User: The target is a YhcH/YjgK/YiaL family protein from Providencia.

Target sequence: MILQKYENLINSNILPISVRELLSQYTINDLKRLNDGFYSFDGISSEDINLTRKTLTTEPKESRVIEMHSKYIDIHIPLSGDEKILLSIDDGIDNICFESSEKEDYKLFKQMCCEKEIILSTGDALVIFPGELHATQLEVDKSQELSKIIIKIRYDKFY

Starting minibinder: KLEEILKGLEPKNFRKMTADERIDLYKDAKEISPALGKLVLHVQRSYSPMAFAAARRAAAGEDPEEVVKEVIN

Predicted complex (target, then binder):
Amino acid sequence: MILQKYENLINSNILPISVRELLSQYTINDLKRLNDGFYSFDGISSEDINLTRKTLTTEPKESRVIEMHSKYIDIHIPLSGDEKILLSIDDGIDNICFESSEKEDYKLFKQMCCEKEIILSTGDALVIFPGELHATQLEVDKSQELSKIIIKIRYDKFY
Amino acid sequence: KLEEILKGLEPKNFRKMTADERIDLYKDAKEISPALGKLVLHVQRSYSPMAFAAARRAAAGEDPEEVVKEVIN
């Protein structure tokens, strides 16, 4: 995982140069001006990299399931409101998946070990790689409205 | 069984559910039809008014397969 300001991701060598150049098509201000919906990047298939802006309500930890992706990197970027995300710093080898979809690129779990809490504020970015167990949409203090960007990047196309 | 699923898909009721209760709701829906199960899981993963509306339409009698085609690409 990588925790950084979004503007630092698009202006530094933290991610591969081809990814950075694609992300640079959207500045943080561009992201804030989008309406909710699905967006593509110029010069590449939306299957390889895409962007979703959505508005949702944060929830207690007890309501969230744990996810893992096998094909896509997810970048989570809050635009309005705060989001707590739980991440495991373990490889998750012993975890039992109760549901999966190859087409939609997920495995779902009831629990994970060695979890860490990350609180994202407006303009923060959390990069979650394939194989990293996480739970998203958690409330910090209470349930609140959250507007956020999720960027999905096909790992095997860029790494 | 469908009536219980429809009640659980009311946003106020769904919001109060734990992850275990939501997984049970998903499994109950999947047992009725795989497509209805997909719509319930879509509510959990998308958590949007559109996702709730779609799942509730299918639980209320619309063809789950057609609703899936409409809202899950």

Model: All structures and binding outcomes here are computed predictions, not measurements.

User: What does L41R do in the binder's fourth helix?

Model: It is expected to reduce affinity. Neither the starting design nor this variant can be placed reliably on the target, so contacts cannot explain why a charged side chain fares worse than leucine. The starting design remains the template.

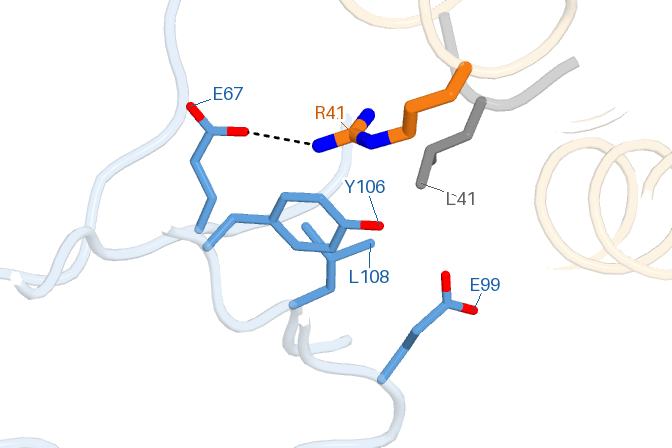
L41R with target Glu67, Glu99, Tyr106 and Leu108, showing the old side chain in gray, the new one in orange and target residues in blue. The close-ups each come from a single predicted structure, whose polar contacts are dashed; some don't hold up in repeat predictions, and the text doesn't count them.

User: How about I23K, in helix 3?

Model: Lower affinity is expected here too, and Ile23 stays. Lysine puts a flexible, charged chain where a branched hydrophobic one sits, but the binding geometry is uncertain with either.

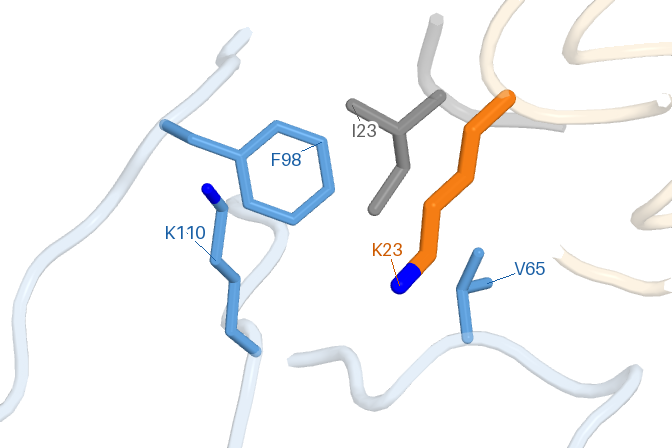
I23K with target Val65, Phe98 and Lys110.

User: And L41P?

Model: Proline is expected to reduce affinity, so the template keeps Leu41. Proline lacks the amide hydrogen that helical hydrogen bonding uses and may disturb helix 4, though there is no dependable model of the complex to support that.

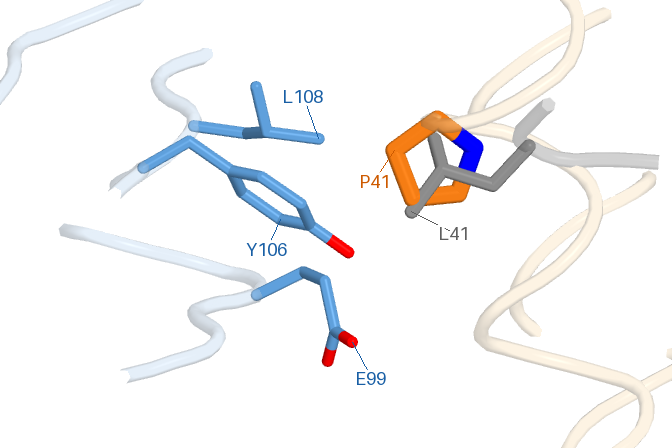
L41P with target Glu99, Tyr106 and Leu108.

User: What happens with Q44I, further along that helix?

Model: This change is expected to enhance affinity greatly. With Gln44 the binder has no well-defined placement; with Ile44 it does, its side chain resting against target Val65 and its backbone hydrogen bonding to target Arg64. A branched hydrocarbon probably suits the valine better than a polar amide, which is costly to shield from water. This variant becomes the template.

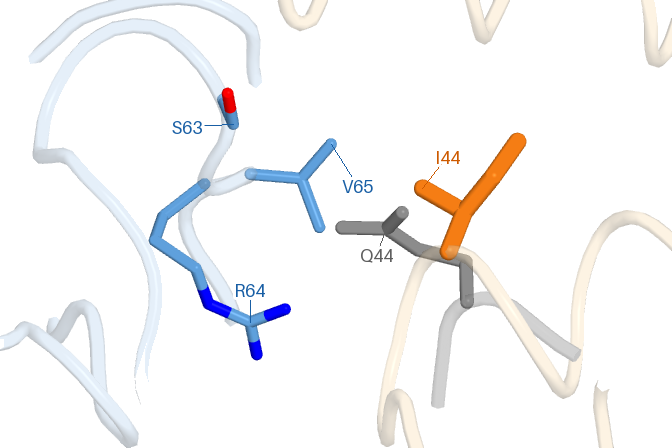
Q44I with target Ser63, Arg64 and Val65.

User: What does L41I do on that template?

Model: It is expected to reduce affinity and is set aside. Leu41 lies against target Leu108, while Ile41 touches both that residue and target Glu99. Elsewhere, binder Arg45 and Asn73 gain contacts with target Glu67 and Lys103, respectively, but binder Tyr47 loses its backbone hydrogen bond to target Gln137. Since arginine and proline also fare worse, leucine's particular shape and ease in a helix may matter.

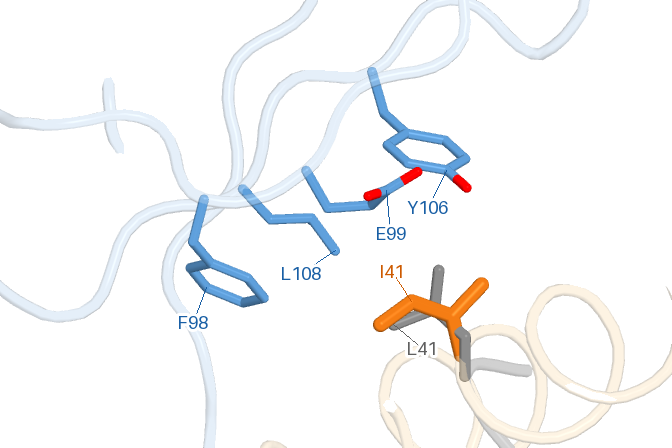
L41I with target Phe98, Glu99, Tyr106 and Leu108.

User: How does I44D compare?

Model: A large drop in affinity is expected. The arrangement in which Ile44 meets target Arg64 and Val65 gives way to an uncertain one. Aspartate, like glutamine, is presumably too polar for this hydrophobic spot. Ile44 stays.

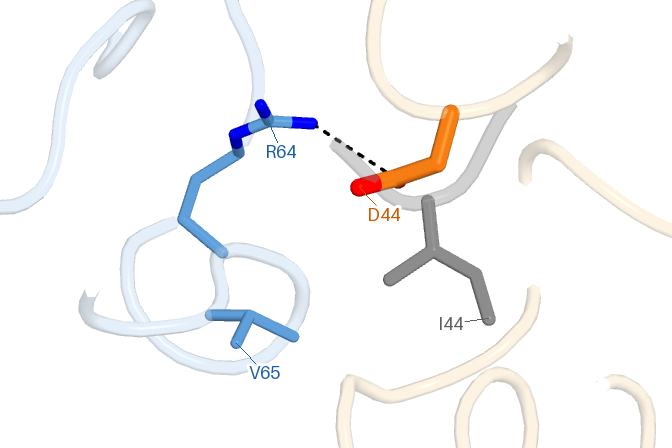
I44D with target Arg64 and Val65.

User: What about Y47G, in the loop after helix 4?

Model: Glycine is expected to enhance affinity, and it joins the template. Tyr47 leans on target Thr57 and Glu59, with backbone hydrogen bonds to target Thr57 and Gln137, whereas Gly47 only grazes target Leu56.

Other binder residues adjust: Arg22 meets target Ser63, Arg45 meets target Glu67, and the Ser46 backbone takes up the bond to Gln137. Binder Arg45 loses a salt bridge to target Glu104, and binder Ser48 leaves target Leu56. A small, flexible residue may let the surrounding interface settle better.

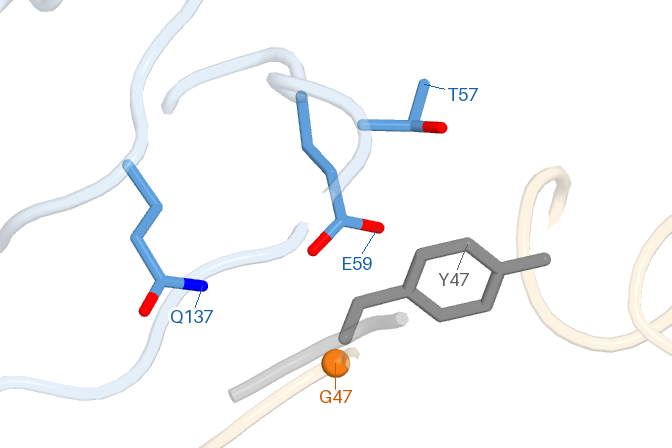
Y47G with target Thr57, Glu59 and Gln137.

User: What is the effect of R22K, in helix 3?

Model: Predicted affinity stays about the same. Both residues form a salt bridge with target Glu59, hydrogen bond to the backbone of target Ser63 and sit near the like charge of target Arg64. Lysine gives up the packing against Ser63, and some hydrogen bonds shift elsewhere. Either positive side chain seems to serve, and the template keeps Arg22.

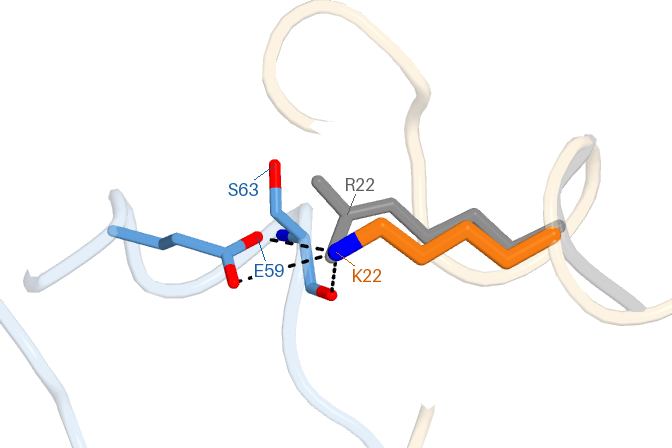
R22K with target Glu59 and Ser63.

User: And I23V next to it?

Model: The shorter side chain is expected to reduce affinity. Ile23 spans target Val65, Phe98 and Lys110, while valine reaches only the latter two. Losing the hydrophobic contact with Val65 is a plausible cause, and Ile23 is retained.

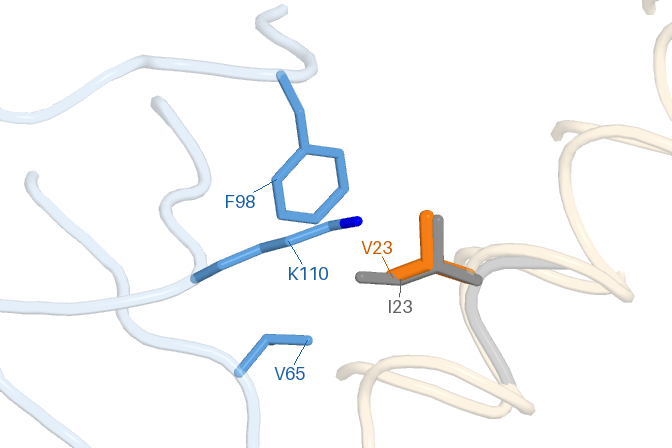
I23V with target Val65, Phe98 and Lys110.

User: What does P49N do at the start of helix 5?

Model: It is expected to enhance affinity. Pro49 hardly reaches target Thr55, but Asn49 makes a backbone-to-backbone hydrogen bond with it. Binder Ser48, Met50 and Asn73 also settle against target Lys54, Asp36 and Phe38, respectively, while binder Lys30 loses its salt bridge to target Glu99. Removing proline frees the backbone and restores an amide hydrogen, which may matter more than the asparagine side chain itself. This is the new template.

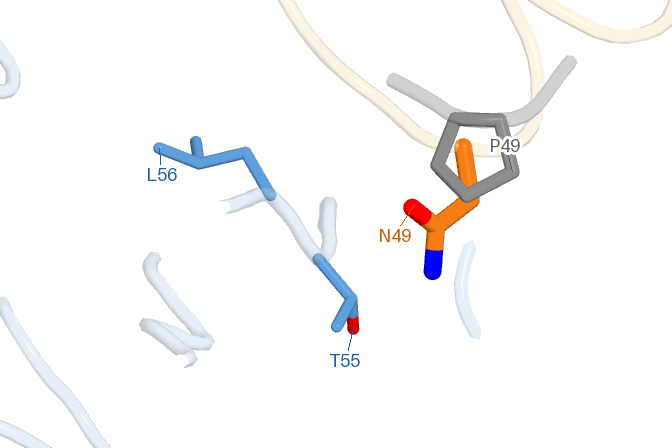
P49N with target Thr55 and Leu56.

User: How does S48F fare, in the adjoining loop?

Model: Phenylalanine is expected to reduce affinity sharply. It contacts target Lys54 as serine does, but the binder loses the bond from its Asn49 to target Thr55, along with the contacts of its Met50 and Asn73 with target Asp36 and Phe38. The bulky ring probably pushes this region out of position. Ser48 stays.

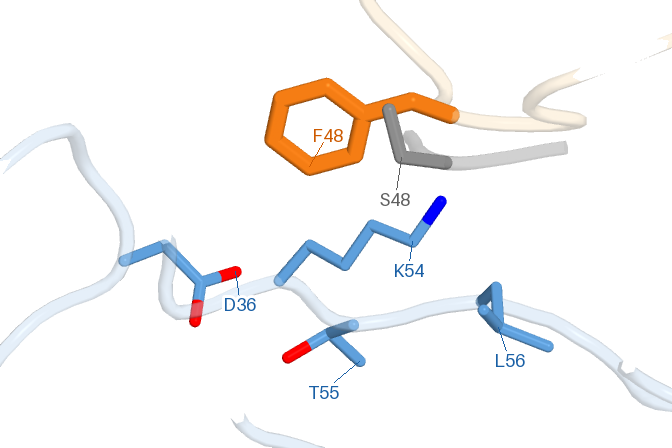
S48F with target Asp36, Lys54, Thr55 and Leu56.

User: What about I23V now that the template carries Asn49?

Model: This time little change in affinity is expected. Here Ile23 touches target Phe98 and Lys110, and valine keeps only Phe98. This template already lacks the contact between position 23 and target Val65, which may be why shortening is tolerated. The change is not adopted.

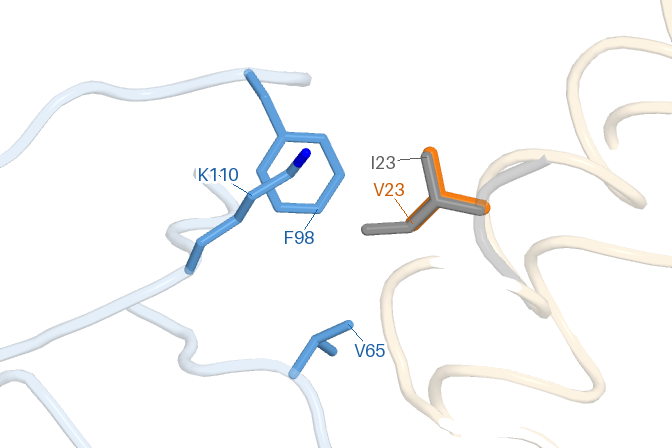
I23V with target Val65, Phe98 and Lys110.

User: And A19K, early in helix 3?

Model: Affinity is expected to hold roughly level. Ala19 nestles against target Ser63 and shares a backbone hydrogen bond with target Glu62. Lysine instead bonds to the backbones of target Arg64 and Lys110 and lies along target Val65 and Lys110, while binder Met17 and Arg22 each lose a contact with Ser63. Gains and losses appear to cancel, so Ala19 remains.

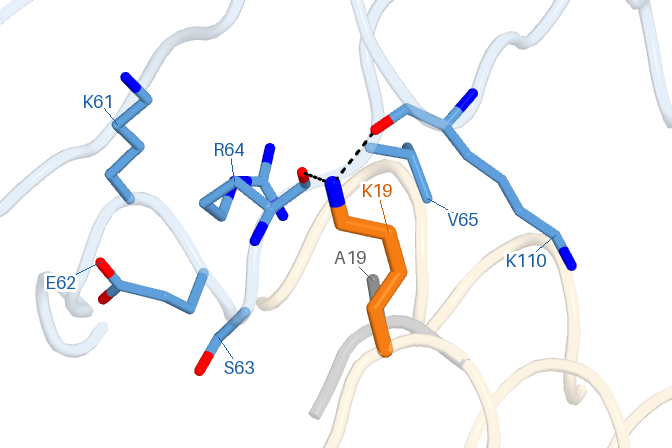
A19K with target Glu62, Ser63, Arg64, Val65 and Lys110.

User: What happens with R45N, in helix 4?

Model: That variant is expected to have reduced affinity. In this template Arg45 forms salt bridges with target Glu67 and Glu104 and stretches along target Glu67, Tyr106 and Leu108. Asparagine keeps only the Leu108 contact and the backbone bond to target Arg64. A new salt bridge from binder Lys38 to Glu104 apparently cannot make up for arginine's reach and charge, and Arg45 is kept.

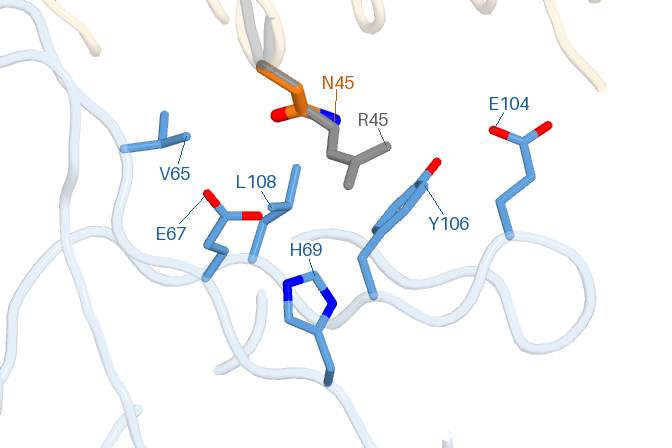
R45N with target Glu67, Glu104, Tyr106 and Leu108.

User: How about M17K, in the loop before helix 3?

Model: No real shift in affinity is expected. Either residue hydrogen bonds to target Ser63 through its own backbone, which likely makes the side chain less important. Binder Met50 gains a contact with target Gly37, and binder Asn73 loses one with target Phe38. The template is unchanged.

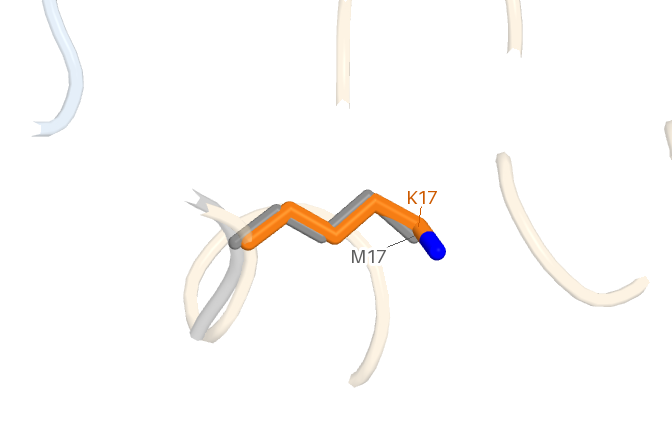
M17K, with no target residue near enough to be drawn.

User: What does K30G do in helix 3?

Model: It is expected to leave affinity about where it is. Lys30 only brushes target Glu99, and glycine has no lasting contact, so this position seems peripheral. Binder Ile23 and Leu41 lose touch with target Lys110 and Leu108, respectively, at no evident cost. Lys30 stays.

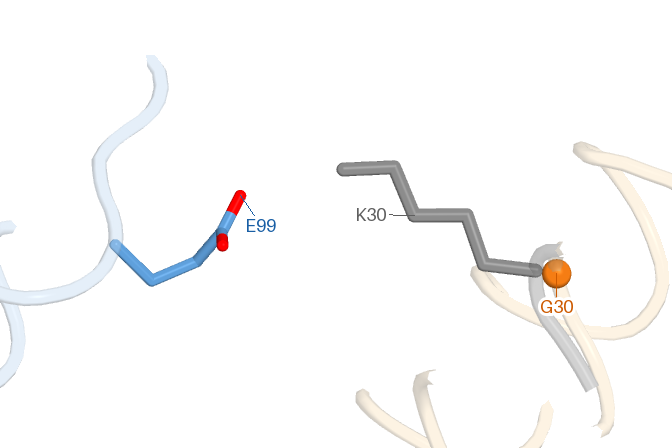
K30G with target Glu99.

User: And I72L, in the binder's C-terminal loop?

Model: Expected affinity is essentially unchanged. Ile72 skims target Glu104 and leucine makes no consistent contact, so there is probably little to lose. The template keeps Ile72.

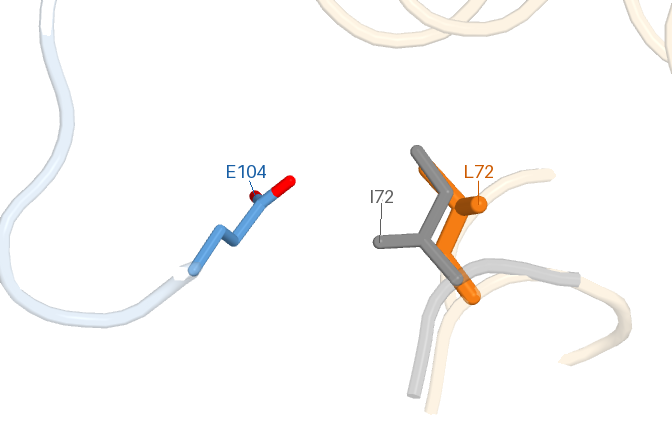
I72L with target Glu104.

User: Which variant is best overall?

Model: The one carrying Q44I+Y47G+P49N, which together are expected to enhance affinity greatly over the starting design.

Its sequence: KLEEILKGLEPKNFRKMTADERIDLYKDAKEISPALGKLVLHVIRSGSNMAFAAARRAAAGEDPEEVVKEVIN

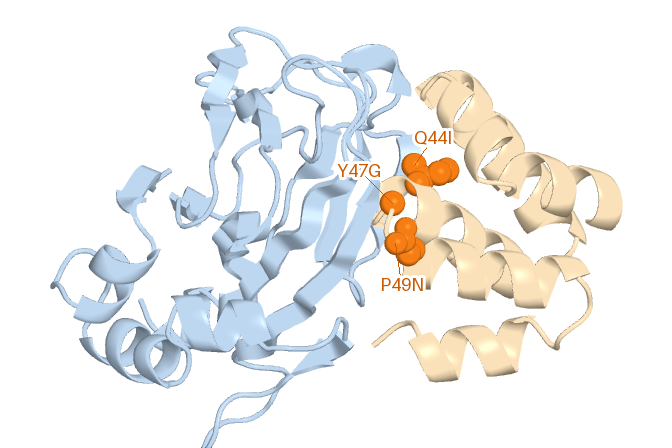
The whole final complex, with the target in pale blue, the binder in pale orange and the side chains changed by Q44I+Y47G+P49N as orange spheres.

User: What does this target want from a binder?

Model: The predictions favor an interface built around the binder's helix 4. Position 44 does best with hydrophobic isoleucine against target Val65, and position 41 with leucine against target Tyr106 and Leu108. At 45, a long, positive side chain reaches target Glu67 and Glu104. Just beyond, they favor small residues at 47 and 48, and a backbone at 49 that can hydrogen bond to target Thr55.

Helix 3 adds modelled support through arginine or lysine at 22, facing target Glu59, and a hydrophobic residue at 23 against target Phe98, where isoleucine is safer than valine. Binder Asp20 and Tyr26 pair with target Lys110 and Glu99, though no variant tests them. Binder positions 17, 19, 30 and 72 tolerate the changes tried.

The predictions argue most strongly against glutamine or aspartate at 44 and a bulky ring at 48. They also disfavor arginine, proline or isoleucine at 41, lysine at 23, asparagine at 45, tyrosine at 47 and proline at 49.